The starting design is an 88-residue minibinder that lays two helices across the strands and neighbouring loops of its target, a bacterial MaoC family dehydratase.

Target sequence: MERSIRIGQCASMRRTITEADVVLFAAITGDQNSVHIDELAARESRFGRRIAHGMLAAGLISAVLGMHLPGPGTIYLKQTLNFRKPIYVNDTVTTRVEVIGLREDKPIATLLTTVTNQDGVVVVDGESLVYCDQCRIDGSDPARPESTGQ

Starting binder sequence: GGEERRRKEERVDEILQQVYALIEELGEALHGNKKADKQDEKDFNKGVDMMYDILDAIDNPEVPLEKIEKMFEEYVRVVKKRIKKLRQ

Modelled complex:
Amino acid sequence: MERSIRIGQCASMRRTITEADVVLFAAITGDQNSVHIDELAARESRFGRRIAHGMLAAGLISAVLGMHLPGPGTIYLKQTLNFRKPIYVNDTVTTRVEVIGLREDKPIATLLTTVTNQDGVVVVDGESLVYCDQCRIDGSDPARPESTGQ
Amino acid sequence: GGEERRRKEERVDEILQQVYALIEELGEALHGNKKADKQDEKDFNKGVDMMYDILDAIDNPEVPLEKIEKMFEEYVRVVKKRIKKLRQ
């Protein structure tokens, strides 16, 4: 059996975070902090404009993991997050994941996770630990030949 | 003071962008090289370790910018050398 995931492999998704996204997230989670929903309060804040919830943007990491890499069947085990900069309403962010570790004894991968805005600024970073059958190390990868250095 | 902290923050933002861009490029080079072996994976892991050393230094308020700059310069040198090797 051949695994489909290799160290160095990456995936990304781009998304404009809209007012509708923020309002929906606030409604679903109950996080109605005024900096997310009240433009006058946000204008008076240190942010100057409404910001997305940090956890909304971090949820985009979950989407890349579950939809693209490792993809369907991925089970989320752990996520670290650093909220480095605010994400403003209508920012366009790119969420990127990169395989930086694969365990030999279990189908568990470590992925570097980053979210960058339209200006290339890192707004969120961290790493995820996931379980997935695609992460199992037990044979050659059908998409990539083995190294000739073996 | 405050101006020094603002300058450090701006430079750190630039360093972070480049640190992540380079480890991503290294990963792409590794993944794209059909002849990459276990030693190349170990060299990639060294790059990841260096990246985390820089991230830890950035998160430590006692670490001066000059030290972070030196760590970053060595990281760039090592990682770019690995990328070049993988793309030959």

Nothing here was measured in an experiment: the structures and the effects on binding are all computed predictions.

On binder helix 1, Tyr20 rests against target Leu112, Thr114, Val122 and Asp125, and hydrogen bonds to that aspartate. Binder Asp13 and Glu24 form salt bridges with target Lys85 and Arg96, respectively. Binder Leu16 meets target Arg84, and binder Gln17 reaches the target loop at Gly120 and Val121. At the far end of the helix, Leu30 and His31 lie against target Arg6, Ile7 and Gln9.

On binder helix 2, Phe44, Val48, Met51 and Tyr52 cover a hydrophobic patch made of target Ile7, Ile100 and Leu112. To either side, binder Lys38 pairs with target Glu104 and binder Asp59 with target Arg84.

All mutations are in the binder. Each design is made from, and compared with, the best one so far, called the parent sequence.

## Design 1: positions 24 and 31

With p.Glu24Ala + p.His31Tyr, the design scores far below the parent sequence. The mutations remove the salt bridge to target Arg96 and put a larger ring where the histidine sat against target Arg6 and Gln9. No reliable binding geometry emerges, and the two effects cannot be separated. The starting design remains the parent sequence.

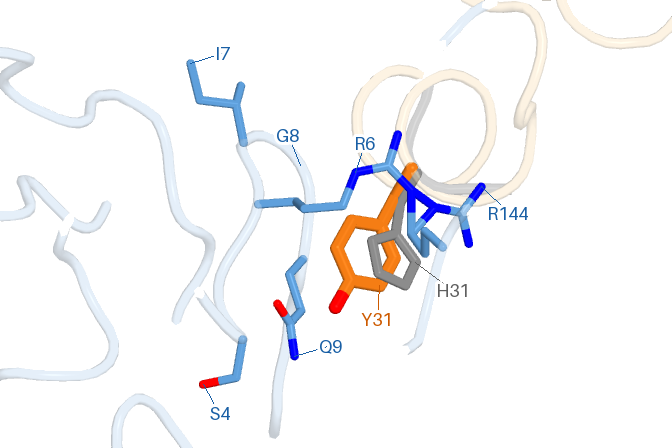
Close-up of p.His31Tyr, laid onto the earlier pose, with the old side chain in gray, the new one in orange and target residues including Arg6, Gly8 and Gln9 in blue. Dashes in these pictures mark polar contacts in a single prediction; the text goes by what most predictions agree on, which may be fewer bonds.

## Design 2: positions 23 and 44

Predicted affinity is higher with p.Ile23Phe + p.Phe44Tyr. Binder Ile23 only grazed the target, whereas the larger phenylalanine settles against target Glu98, Ile100 and Leu112. Binder Tyr44 keeps the old ring's contacts with target Ile7 and Ile100, adds target Gly8, and hydrogen bonds to target Glu98 and the backbone of target Val99.

Tyrosine plausibly suits this spot because its ring covers nonpolar surface while its hydroxyl finds polar partners at the edge. Either mutation could account for the gain, and both are carried forward.

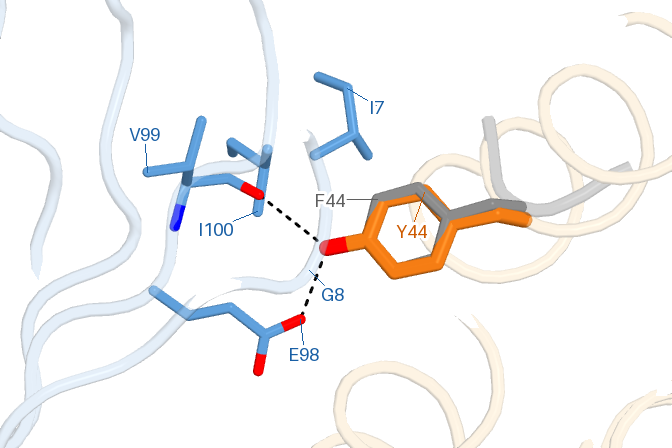
The mutation p.Phe44Tyr beside target Ile7, Gly8, Glu98, Val99 and Ile100.

## Design 3: positions 20 and 24

The pair p.Tyr20Arg + p.Glu24Met makes the design far less likely to bind, by the model. A flexible, charged chain replaces the ring that covered target Leu112, Thr114 and Val122, and methionine cannot form the salt bridge to target Arg96. Either change might explain why the binder can no longer be placed with confidence. Neither is kept.

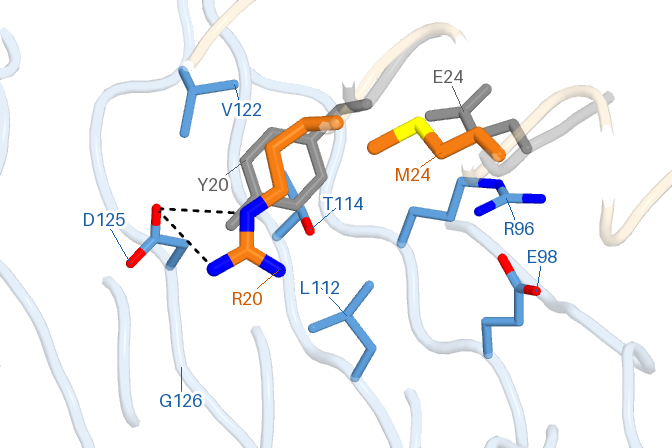
The sites of p.Tyr20Arg + p.Glu24Met, with target Arg96, Leu112, Thr114, Val122 and Asp125.

## Design 4: position 27

On its own, p.Gly27Asn scores far below the parent sequence and is dropped. Binder Gly27 lies just within reach of target Gly8 and Glu98, and with asparagine there the modelled complex becomes uncertain. The likely reason is that the helix passes too close to the target to fit this side chain. A residue with little contact does not necessarily mark space to fill.

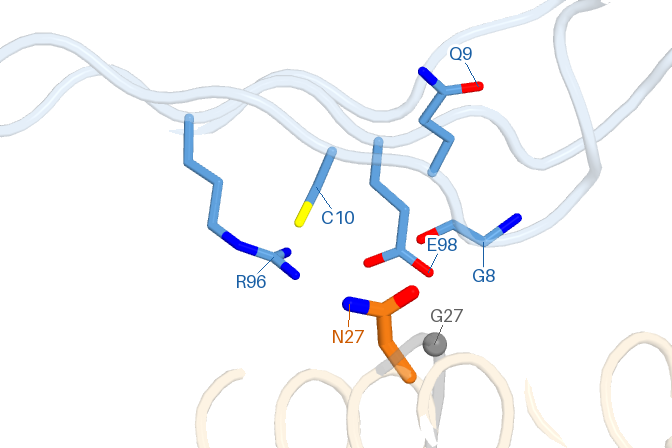
The mutation p.Gly27Asn near target Gly8, Gln9, Cys10, Arg96 and Glu98.

## Design 5: positions 20 and 55

For p.Tyr20Leu + p.Leu55Met, predicted affinity is lower. Binder Leu20 still touches target Thr114 and Val122, but loses target Leu112 and Asp125, along with the hydrogen bond. Binder Met55 now leans on target Asp125, which the old leucine only brushed. That addition apparently does not make up for the tyrosine's reach and hydroxyl, and the parent sequence stands.

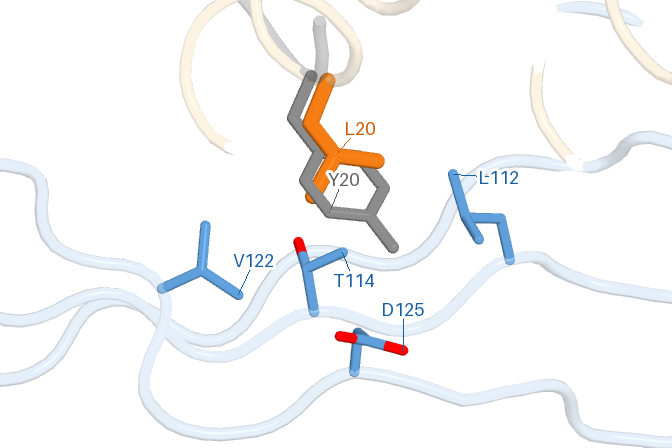
The mutation p.Tyr20Leu with target Leu112, Thr114, Val122 and Asp125.

## Design 6: positions 31 and 33

By the model, p.His31Phe + p.Asn33Asp leaves the design much less likely to bind. In the parent sequence, binder His31 hydrogen bonds to target Arg6 and also touches target Gly8 and Gln9, while binder Asn33, in a loop, makes only glancing contact with that arginine. Phenylalanine lacks histidine's polar ring nitrogens, which may matter, but there is no trustworthy structure to show which mutation is responsible. Both are discarded.

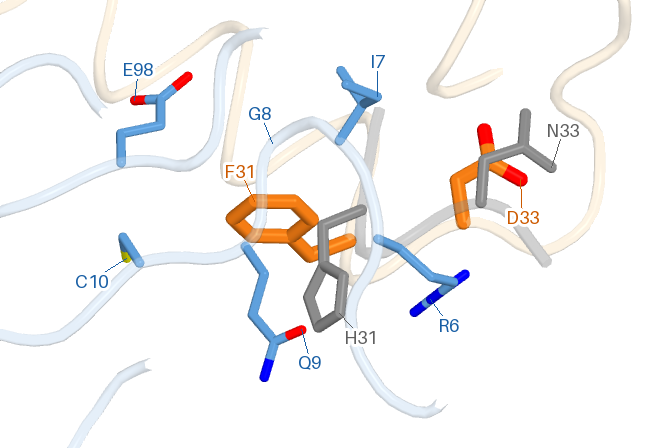
The pair p.His31Phe + p.Asn33Asp, overlaid on the earlier pose, near target Arg6, Ile7, Gly8 and Gln9.

## Design 7: position 44

The single mutation p.Tyr44Arg gives a far lower predicted affinity, with no well-defined complex. The tyrosine fitted against target Ile7, Gly8 and Ile100 while hydrogen bonding nearby. Arginine could in principle pair with target Glu98, but an opposite charge seems a poor substitute for a ring between hydrophobic side chains. Binder Tyr44 stays.

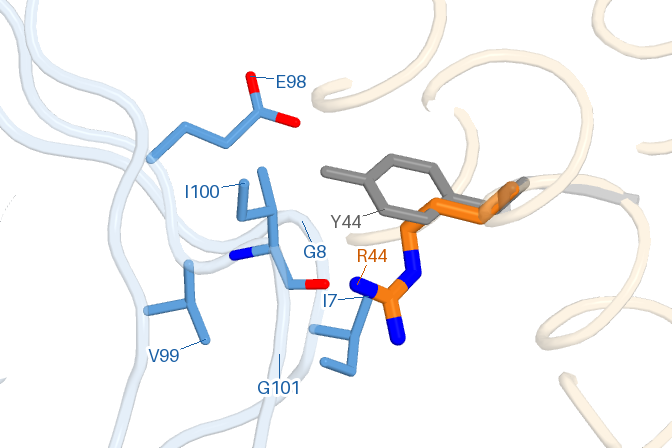
The mutation p.Tyr44Arg, placed on the earlier pose, with target Ile7, Glu98, Val99 and Ile100.

## Design 8: positions 13 and 23

The design carrying p.Asp13Asn + p.Phe23Pro scores far below the parent sequence and is set aside. Asparagine lacks the charge that paired with target Lys85. Proline removes the ring lying on target Glu98, Ile100 and Leu112 and, having no backbone amide hydrogen, may also distort helix 1. The binder's placement is too uncertain to tell these explanations apart.

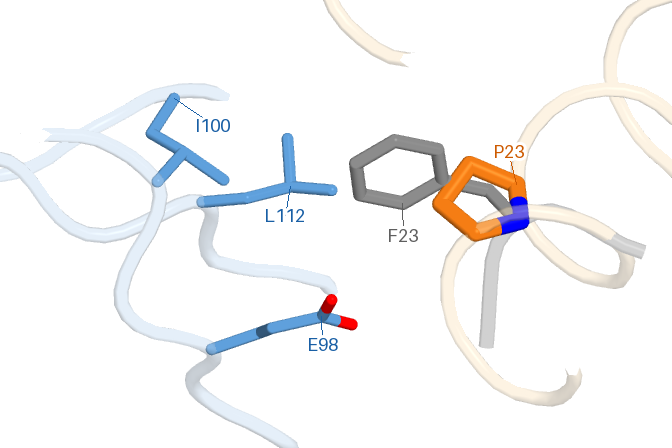
The mutation p.Phe23Pro opposite target Glu98, Ile100 and Leu112.

## Design 9: positions 30 and 55

Predicted affinity falls steeply with p.Leu30Ser + p.Leu55Ile, and no dependable pose is found. Small, polar serine is unlikely to cover target Ile7 as binder Leu30 did. Binder Leu55 had only marginal contact with target Arg84 and Asp125, but a beta-branched isoleucine may sit less comfortably in helix 2. Either could contribute, and the parent sequence is unchanged.

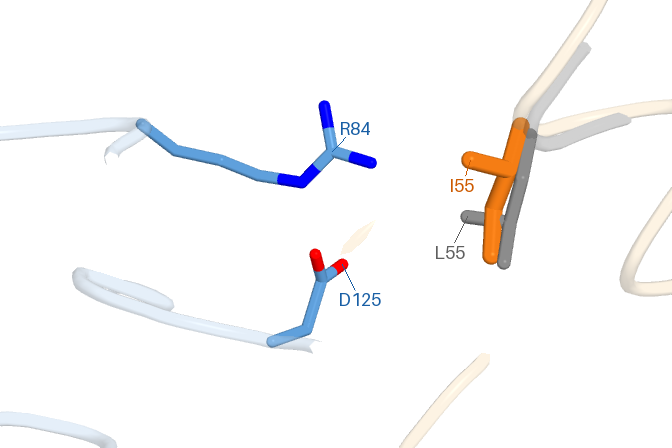
The mutation p.Leu55Ile, superimposed on the earlier pose, near target Arg84 and Asp125.

## Design 10: position 52

With p.Tyr52Lys, the design is more likely to bind, by the model. The tyrosine touched target Ile100 and hydrogen bonded to target Glu127; lysine gives up the nonpolar contact and forms a salt bridge with the same glutamate. Charge pairing seems the better use of this position, perhaps because binder Phe23, Tyr44 and Val48 already cover target Ile100. This design becomes the parent sequence.

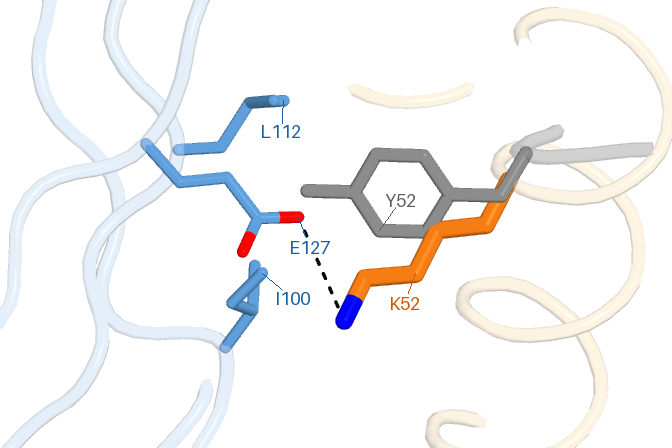
The mutation p.Tyr52Lys with target Ile100, Leu112 and Glu127.

## Design 11: positions 17 and 24

The combination p.Gln17Asn + p.Glu24Ala scores above the parent sequence, and both mutations are kept. Where binder Gln17 rested on target Gly120, the shorter asparagine hydrogen bonds to the backbone of target Val122. Binder Ala24 loses the salt bridge to target Arg96 and hardly reaches the surface, while binder Leu16 slips off target Val122.

The new hydrogen bond may outweigh these losses, though its effect is not isolated. The salt bridge from position 24 is evidently dispensable here, which suggests that p.His31Tyr was the costlier mutation in design 1, albeit in a different background.

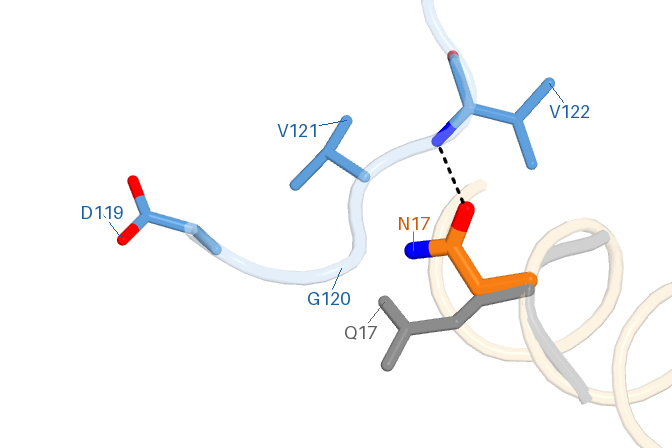
The mutation p.Gln17Asn beside target Asp119, Gly120, Val121 and Val122.

## Design 12: positions 17 and 44

Introducing p.Asn17Thr + p.Tyr44His lowers predicted affinity. Binder Thr17 does not keep the hydrogen bond to target Val122. Binder His44 retains only target Ile7, losing the tyrosine's hydrogen bonds and its contact with target Gly8 and Ile100. Elsewhere, binder Leu16 regains target Val122, binder Glu41 meets target Ile7, and binder His31 no longer rests against target Arg6. The lost anchoring at both mutated sites probably explains the decline, and neither mutation is adopted.

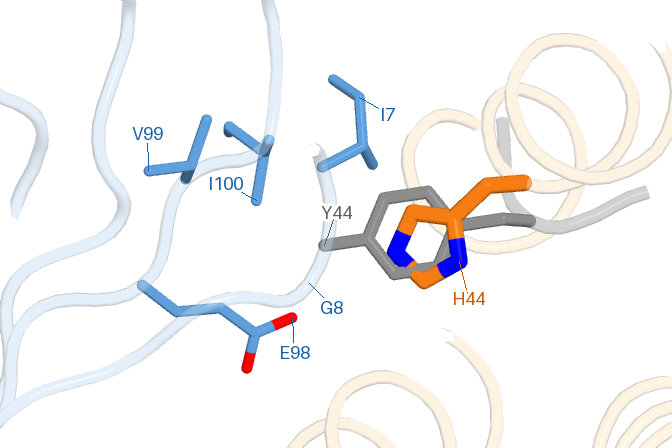
The mutation p.Tyr44His among target Ile7, Gly8, Glu98, Val99 and Ile100.

## Design 13: position 16

The p.Leu16Ala design scores below the parent sequence. Leucine lay against target Arg84, whereas alanine makes no consistent contact with the target. Arginine has a nonpolar stretch beneath its charged tip, and covering it may be what the longer side chain contributes. Binder Leu16 is retained.

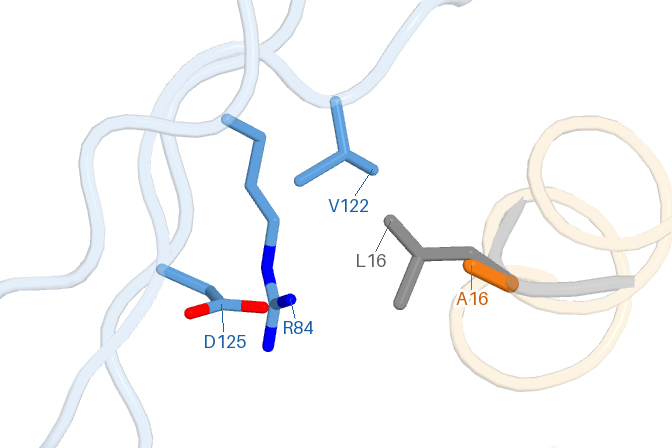
The mutation p.Leu16Ala near target Arg84, Val122 and Asp125.

## Design 14: positions 16 and 44

Combining p.Leu16Ala + p.Tyr44Leu makes binding far less likely, by the model, and the complex loses its clear arrangement. The drop exceeds that from p.Leu16Ala alone, pointing to an added cost at binder position 44. Leucine is hydrophobic, but has neither the flat ring nor the hydroxyl that reached target Glu98 and Val99. The parent sequence stays as it is.

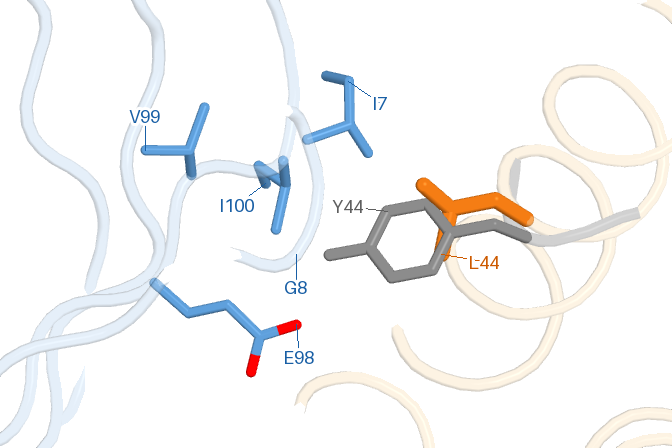
The mutation p.Tyr44Leu, laid onto the earlier pose, with target Ile7, Glu98, Val99 and Ile100.

## Design 15: positions 24 and 28

Predicted affinity is far lower for p.Ala24Leu + p.Glu28Asp, so neither is carried forward. Binder Leu24 gains contact with target Arg96, and binder Asp28 keeps the salt bridge that glutamate made to the same arginine. The only contact lost is between binder His31 and target Gly8. These modest changes do not explain so large a drop.

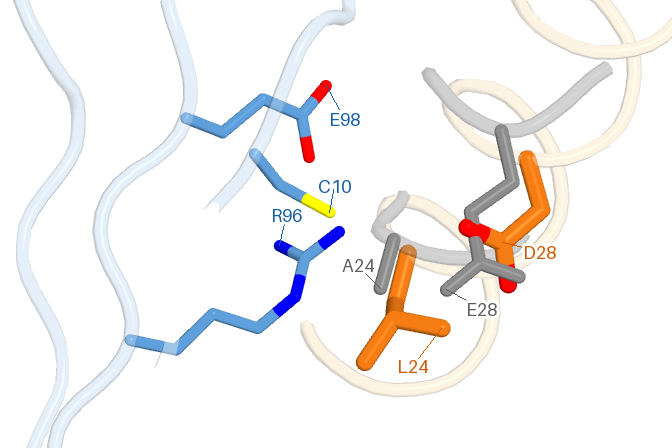
The pair p.Ala24Leu + p.Glu28Asp with target Cys10, Arg96 and Glu98.

## Design 16: positions 17 and 20

With p.Asn17Phe + p.Tyr20Ala, the design scores far below the parent sequence and has no convincing bound position. Phenylalanine's side chain cannot hydrogen bond to the backbone of target Val122, and alanine is too small to cover target Leu112 and Thr114 or bond to target Asp125. Both mutations are dropped. The result fits an important role for binder Tyr20, although no design has changed it alone.

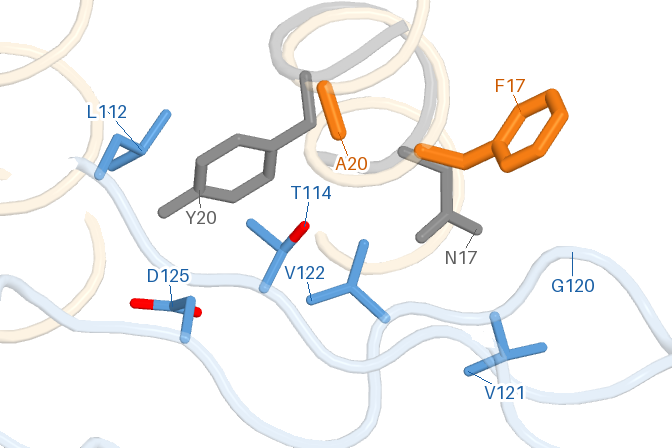
The pair p.Asn17Phe + p.Tyr20Ala beside target Leu112, Thr114, Gly120, Val122 and Asp125.

## Design 17: positions 45 and 61

The pair p.Asn45His + p.Pro61Glu raises predicted affinity and is kept. Binder Asn45 only skimmed target Ile100, whereas histidine lays its ring against target Ile7, extending coverage of the hydrophobic patch. Binder position 61 is in a loop and has no lasting target contact before or after. The histidine offers the more visible explanation, but an effect of the glutamate on loop shape or overall charge cannot be excluded.

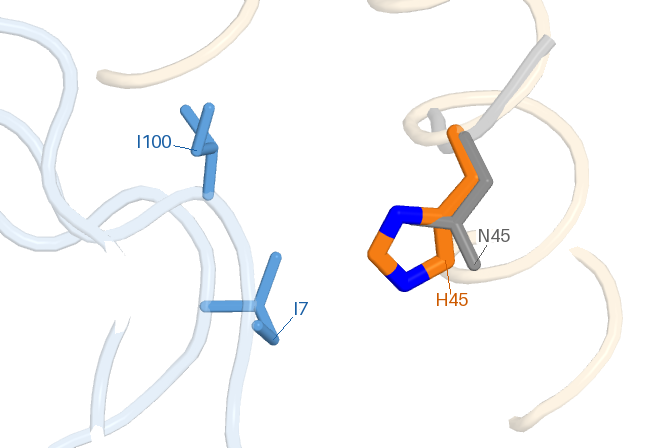
The mutation p.Asn45His with target Ile7 and Ile100.

## The resulting binder

Design 17 is the best overall. It scores far above the starting design, has a confidently predicted interface, and carries p.Gln17Asn + p.Ile23Phe + p.Glu24Ala + p.Phe44Tyr + p.Asn45His + p.Tyr52Lys + p.Pro61Glu.

Final binder sequence: GGEERRRKEERVDEILNQVYALFAELGEALHGNKKADKQDEKDYHKGVDMMKDILDAIDNEEVPLEKIEKMFEEYVRVVKKRIKKLRQ

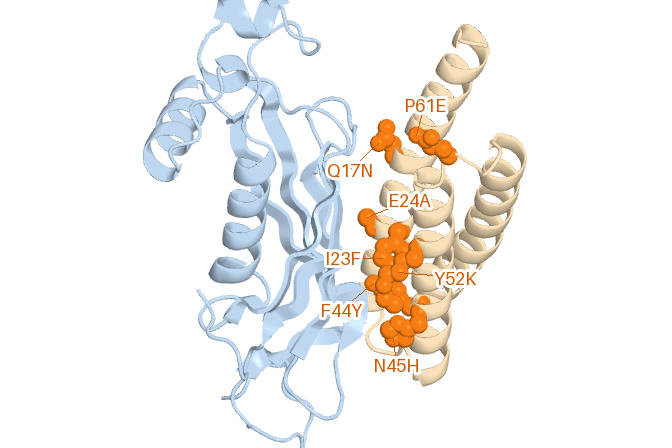
The whole final complex, with the target in pale blue, the binder in pale orange and the side chains that differ from the start as orange spheres.

## What this target wants

The predictions favor an aromatic centre with polar groups placed to hydrogen bond. Binder Tyr20 covers target Leu112, Thr114 and Val122 and bonds to target Asp125. Binder Tyr44 spans target Ile7 and Ile100 and bonds to target Glu98 and the backbone of target Val99. Binder Phe23, Leu30, His45, Val48 and Met51 complete the cover over the hydrophobic patch.

Around this centre, the favored design matches the target's charges: binder Asp13, Glu28 and Asp59 meet target Lys85, Arg96 and Arg84, respectively, and binder Lys52 meets target Glu127. Of these, only the lysine is tested by a single mutation. The predictions also favor binder Leu16 against target Arg84, a short amide at binder position 17 for the backbone of target Val122, and binder His31 beside target Gly8 and Gln9. Alanine suffices at binder position 24, and glycine is best left at 27.

The changes to avoid, by the model, are replacing either central tyrosine with a smaller, aliphatic or charged residue, shortening binder Leu16, and crowding binder position 27. Paired mutations also argue against proline within helix 1, serine at binder position 30, a larger ring at 31, and leucine at 24 together with aspartate at 28.